Side-chain changes in a nanobody against a NifX family protein

The target is a predicted Fe-Mo cluster-binding protein of the NifX family, from Clostridium. Its binding site spans strands, loops and a helix, and mixes acidic side chains with nonpolar ones.

Target sequence: MSYRIAVGSGDGVFVDQHFATALQFLIYEVNGEEYDFIESRSNRIDCECSEYHKNKFSPLTEKINDCRAVLVGRIGPGAQNALKEQGIDSYDIQESIDVALEKLIDYYNKTDSKLKI

Starting nanobody: QVQLQESGGGLVQPGGSLRLSCAASGFTVRNATLYWVRQAPEKGLEWVSTILGGEDLTFYADSVKGRFTVSRDNAKNTLYLQMNSLKPEDAAQYYCAKMRNHIRRDPDDYRGQGTQVTVSS

Predicted starting complex, target first:
Amino acid sequence: MSYRIAVGSGDGVFVDQHFATALQFLIYEVNGEEYDFIESRSNRIDCECSEYHKNKFSPLTEKINDCRAVLVGRIGPGAQNALKEQGIDSYDIQESIDVALEKLIDYYNKTDSKLKI
Amino acid sequence: QVQLQESGGGLVQPGGSLRLSCAASGFTVRNATLYWVRQAPEKGLEWVSTILGGEDLTFYADSVKGRFTVSRDNAKNTLYLQMNSLKPEDAAQYYCAKMRNHIRRDPDDYRGQGTQVTVSS
């Protein structure tokens, strides 16, 4: 079964954006040991309709609510908590996208295998 | 096996233009993440531009934004870098590179031998 990882990157090579200020997320689809870029999602926030009924991170977390995890260069505890409430893992890492994705995918493959045994 | 071969470098006057080519074999450029880096004497590698697979999403370093355009021709399996309004600070060896997409494969040879761009004063 495939899953998605969102990546905060300003250059398409490094994981380097802050979660709260990332201009876009690069979405990767993971199948086993392969991963592929599938689309970008803009973080321009145009909706004003429900900010006072949700935490201030809801517009960002909703853009990636189909993702298992997000990788960014920096993330604060408020955003981490908001992501956790949506079932999204968050990691701050300052590596190239391929290194960061490979580390996380390898971790997930090991932990997913362990849970099934 | 992944191979990349750059060409199109040369000597140009300030304000001139060059188009670099990166011929790819061993993979299809359409779906790959490809990027350009450059190295000037006494400097490390500097990222220049990236193009992501599928939708041709592109990124540029601030120093080249508005002057350089990255693109690909899927029929020729080739990546391009169009460089306009060249400046002396753009003089460097230019390399194209491919980002890998599999966690267990040995790293592919990520870049070619490069092509030299010289901007005369």

The structures and all effects on binding are presumably reasonable estimates from computation, and none was measured. Residues are numbered sequentially along each chain, not by an antibody scheme.

At the start, the binder's CDR2 and nearby residues covered the target's Gly10 to Val13 loop, Leu26 and Phe37. CDR3 ran along target Glu33 to Asp36 and reached the helix from Ile97 to Asp106. Each design was made from, and compared with, the best design so far.

The first design, D109K in CDR3, was favored by the calculation, and the change was kept. Neither Asp nor Lys made a steady contact with the target, so the contacts do not explain this. Replacing a negative charge with a positive one may suit the acidic site at a distance.

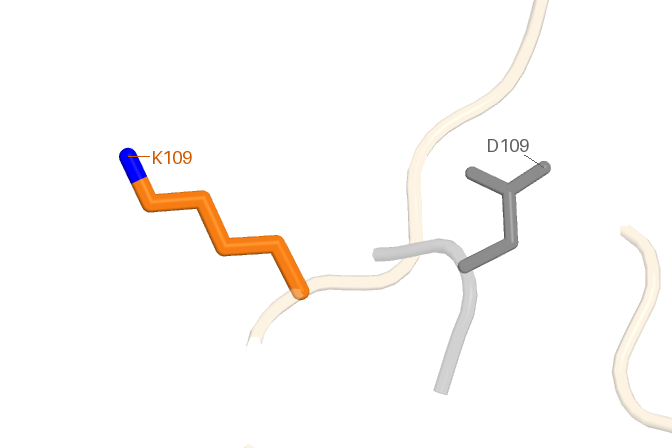
D109K, with the old binder laid onto the new pose, the old side chain gray and the new one orange; target residues, blue in close-ups, are too distant to appear here. Here and below, any dashes link polar atoms that lie close in one sampled model; the text counts only contacts that most of the models share.

Combining L52M in CDR2 with R105D in CDR3 was superior by the score, and both were carried forward. Met52 lay against target Leu26 and Phe37 as Leu had, while position 105 had no steady contact before or after. Target Val13 gained a contact with binder Trp47 and lost those with Thr50 and Met99. Neither change can be credited alone.

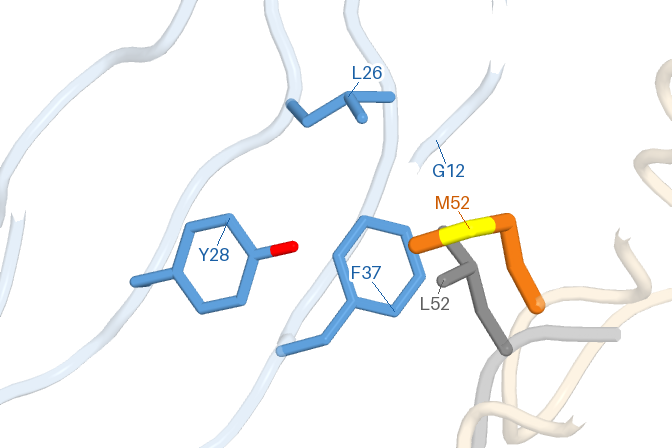
L52M with target Gly12, Leu26, Tyr28 and Phe37.

L57H in CDR2 together with N101W in CDR3 was computed to be unfavorable. His57 rested on target Ser40, which Leu had only grazed, and Trp101 retained the backbone hydrogen bond to target Tyr35. These contacts reveal neither the cause nor the responsible change.

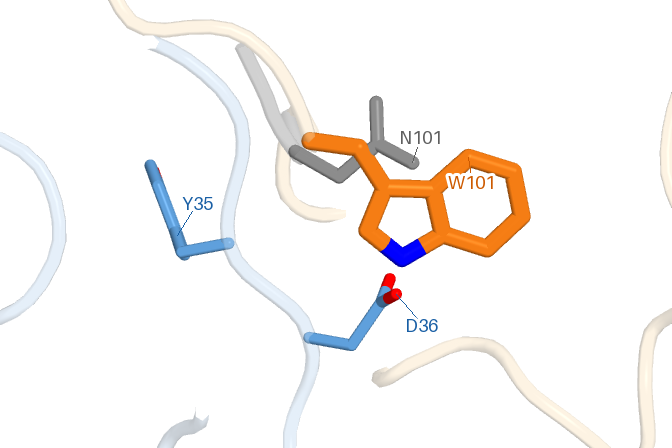
N101W beside target Tyr35 and Asp36.

The calculation strongly disfavored H102W in CDR3. His102 had lain against target Glu33 and Glu34, whereas Trp found no steady contact. The backbone hydrogen bonds from binder Asn101 to target Tyr35 and from binder Ile103 to target Glu33 also disappeared. The larger ring probably could not fit without disrupting this backbone pairing.

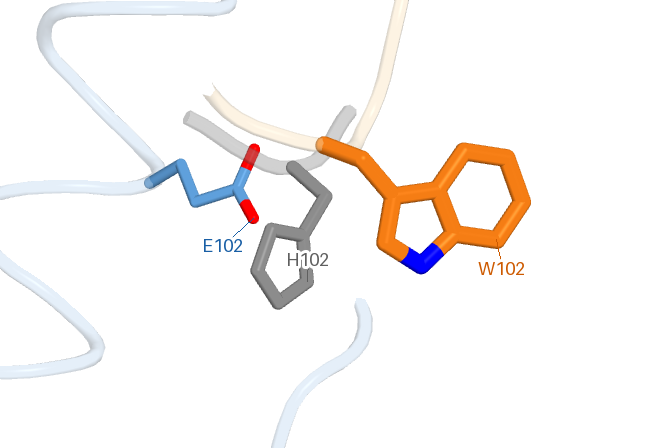
H102W near target Glu102, with the old binder laid onto the new pose.

A design with L57W in CDR2 and R104T in CDR3 was inferior by the score. Trp57 made fuller contact than Leu, reaching target Phe37, Glu39 and Ser40, but Thr104 lacked the salt bridges Arg had formed with target Glu33 and Asp106. The lost charge pairing may have outweighed the added packing, though the changes were not tested separately.

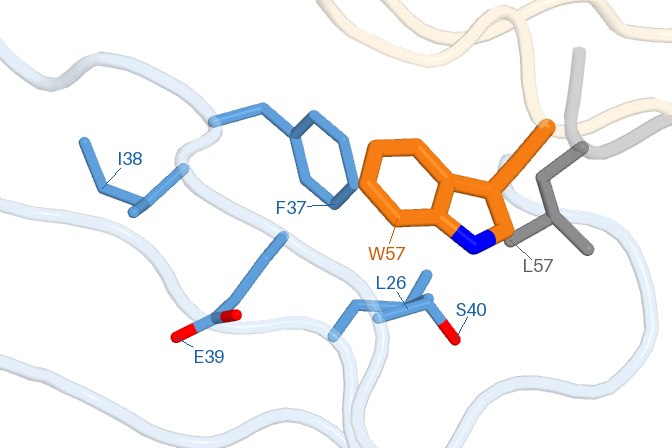
L57W with target Leu26 and Phe37 to Ser40.

G53V in CDR2 with P107R in CDR3 was computed to be about neutral, and neither was kept. Both old residues had only skimmed the target. Val53 met target Phe37, while Arg107 formed a hydrogen bond with target Ser96 and a salt bridge with Asp98. New contacts need not bring a net gain, since polar groups must shed water to make them.

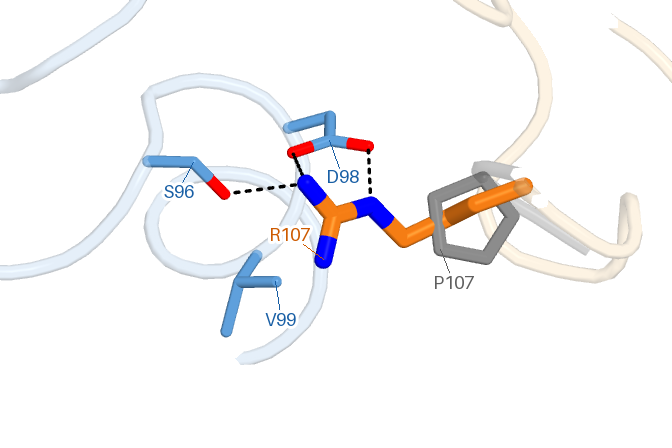
P107R with target Ser96, Asp98 and Val99.

R100Y in CDR3 was disfavored by the calculation. Tyr preserved the backbone hydrogen bond to target Tyr35 and still leaned on target Asp98, but gave up the salt bridges to Asp98 and Glu102 and a hydrogen bond to the Asp98 backbone. This suggested that the acidic helix preferred a positive partner.

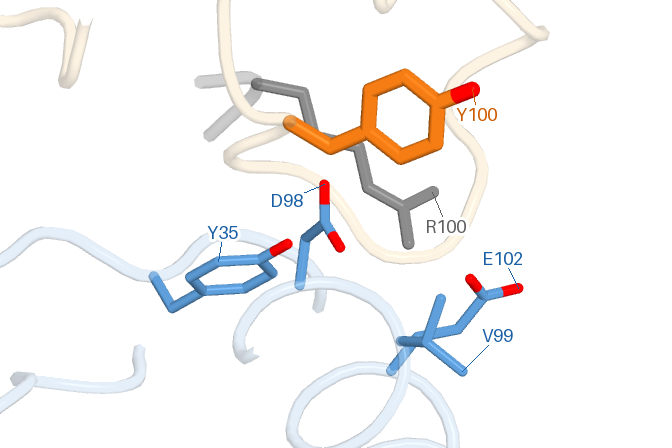
R100Y among target Tyr35, Asp98, Val99 and Glu102.

At the same position, R100K was roughly equal by the score and was not adopted. Lys maintained the salt bridge to target Glu102, although not the one to Asp98. Set beside the Tyr result, this implied that positive charge mattered more than the exact bonding pattern of Arg.

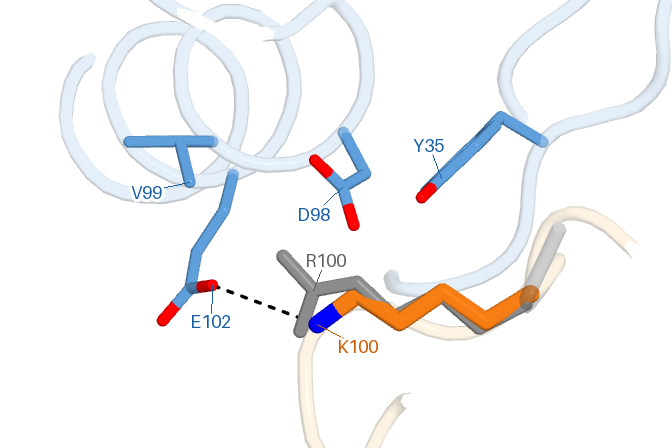
R100K among target Tyr35, Asp98, Val99 and Glu102.

The CDR2 change F59H was computed to be unfavorable. Phe59 had covered target Gly10, Asp11, Gly12 and Gln24. His formed a hydrogen bond to Gln24 but lost touch with Gly12. Glycines leave the backbone exposed, and a broad nonpolar ring probably fitted that surface better than a smaller polar one.

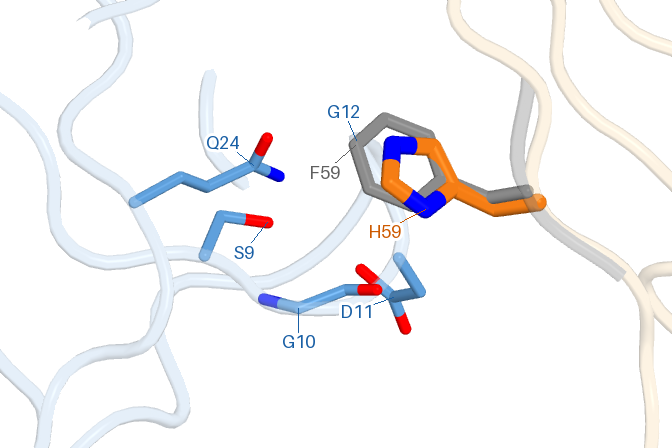
F59H with target Ser9 to Gly12 and Gln24.

The calculation was largely indifferent to I103T in CDR3, so Ile stayed. Thr lost contact with target Tyr35 but kept the backbone hydrogen bond to target Glu33 and the packing against Glu33, Glu102 and Ile105. A smaller branched side chain apparently sufficed.

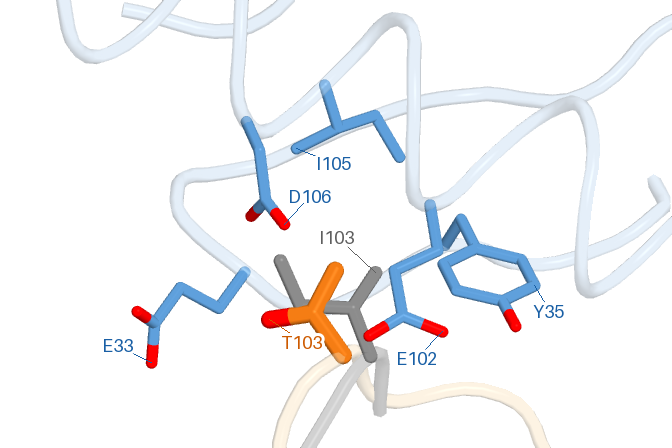
I103T with target Glu33, Tyr35, Glu102, Ile105 and Asp106.

Pairing G53I in CDR2 with R100E in CDR3 was far inferior by the score. The binder could not be placed reliably, so no new contacts could be read. Glu100 would plausibly be repelled by target Asp98 and Glu102, the former partners of Arg, but the bulk of Ile53 near target Phe37 may also have contributed.

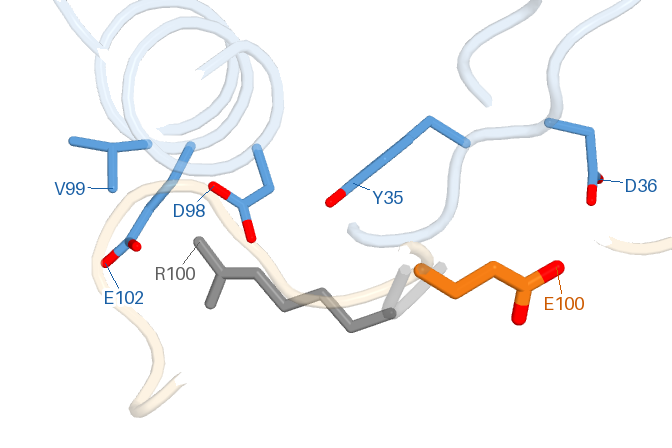
R100E laid onto the earlier design's pose, with target Tyr35, Asp36, Asp98, Val99 and Glu102.

R104K in CDR3 came out about level by the score and was set aside. Lys held the salt bridge to target Glu33 and lost the one to Asp106. Unlike the earlier Thr, it preserved a positive charge beside Glu33, which may be the main requirement here.

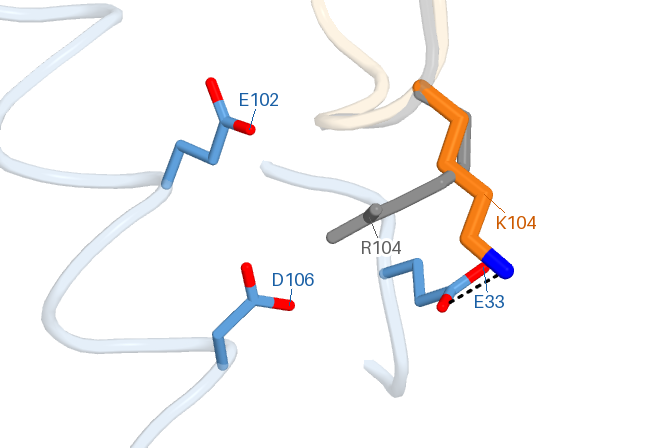
R104K with target Glu33, Glu102 and Asp106.

T50I in CDR2 was neither clearly favored nor disfavored, and Thr remained. Thr50 had formed a hydrogen bond to the backbone of target Asp11 and sat against Gly12, while Ile only brushed both. That bond seemed to contribute little on balance.

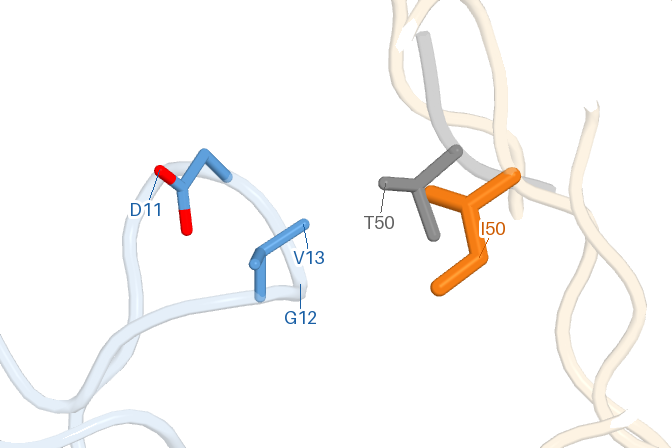
T50I beside target Asp11, Gly12 and Val13.

Also in CDR2, E55F was computed to make little difference and was not retained. Glu55 had touched target Phe37 and formed a hydrogen bond to the Ser40 backbone. Phe exchanged that bond for wider packing across target Phe37, Ile38 and Glu39, apparently an even trade.

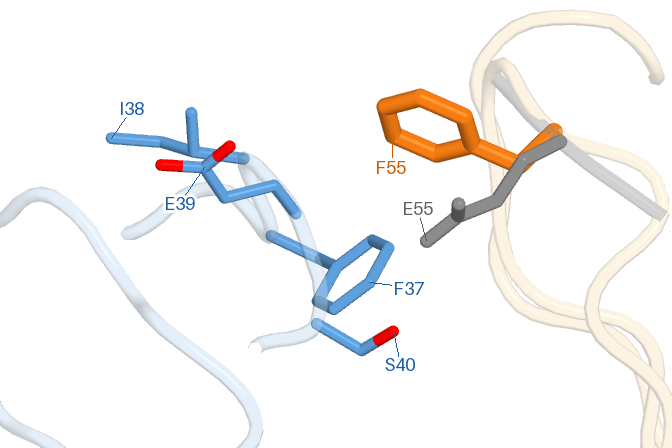
E55F beside target Phe37 to Ser40.

M99Q in CDR3 was favored by the calculation and was kept. Met99 had sat loosely among target Gly12, Tyr28, Ile97 and Asp98. Gln settled against Tyr28 and formed hydrogen bonds to it and to Asp98, while binder Tyr35 gained one to the target's Gly12 backbone. An amide of similar length probably satisfied polar partners that Met could not, even though binder Arg100 lost its salt bridge to target Asp98 and its backbone hydrogen bond to target Tyr35.

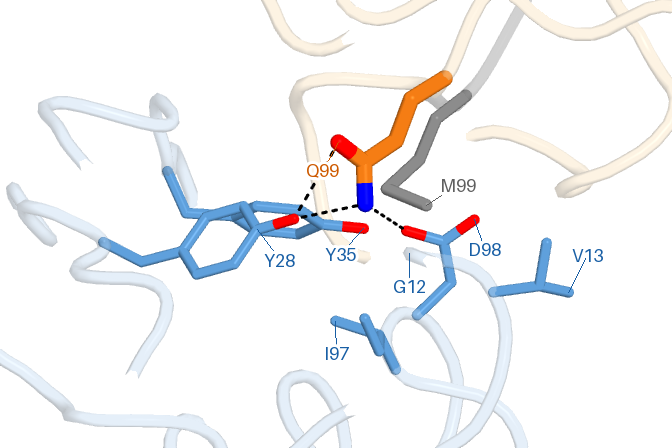
M99Q with target Gly12, Val13, Tyr28, Tyr35, Ile97 and Asp98.

M52V in CDR2 with R100G in CDR3 was computed to be highly unfavorable. Val52 still met target Phe37 but no longer reached Leu26. Gly100 lost the salt bridge to target Glu102 and the hydrogen bonds to target Tyr35 and Asp98. The result agreed with the earlier signs that position 100 needed a positive charge, although either shortening could have hurt.

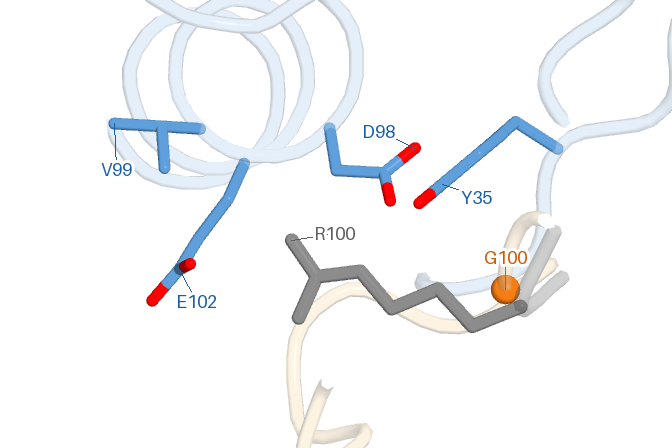
R100G with target Tyr35, Asp98, Val99 and Glu102.

The best design overall carried L52M, M99Q, R105D and D109K. It was far superior to the start by the score, and its interface was predicted with confidence.

Final nanobody: QVQLQESGGGLVQPGGSLRLSCAASGFTVRNATLYWVRQAPEKGLEWVSTIMGGEDLTFYADSVKGRFTVSRDNAKNTLYLQMNSLKPEDAAQYYCAKQRNHIRDDPDKYRGQGTQVTVSS

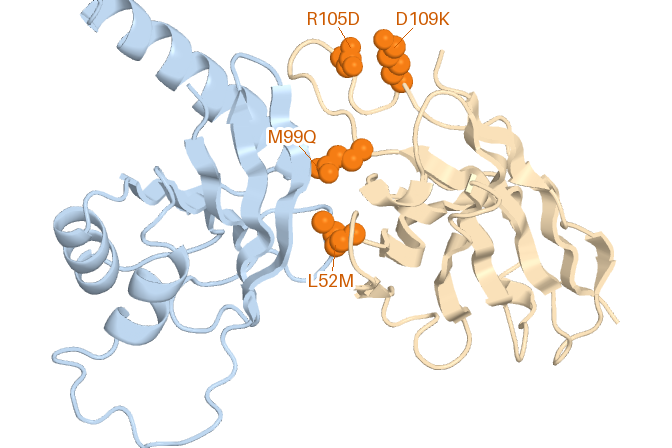
The final complex, with the target pale blue, the binder pale orange and the side chains that differ from the start as orange spheres.

Against this target, the predictions favor a CDR3 whose backbone at positions 101 and 103 pairs with target Tyr35 and Glu33, with His between them at 102. They favor Arg or Lys at binder positions 100 and 104, facing target Glu102 and Glu33, and Gln at 99 to form hydrogen bonds with target Tyr28 and Asp98. Away from direct contact, Lys is preferred to Asp at binder position 109. In CDR2, they favor Phe59 over the target's glycine-containing loop and, less certainly, a nonpolar side chain at 52 long enough to span target Leu26 and Phe37.

Binder positions 50, 55 and 103 tolerated the alternatives tried, and extra contacts alone did not ensure better predicted binding. The predictions argue against Trp at 102, His at 59, and removing or reversing the positive charge at 100. Losing the charge at 104 is probably best avoided as well.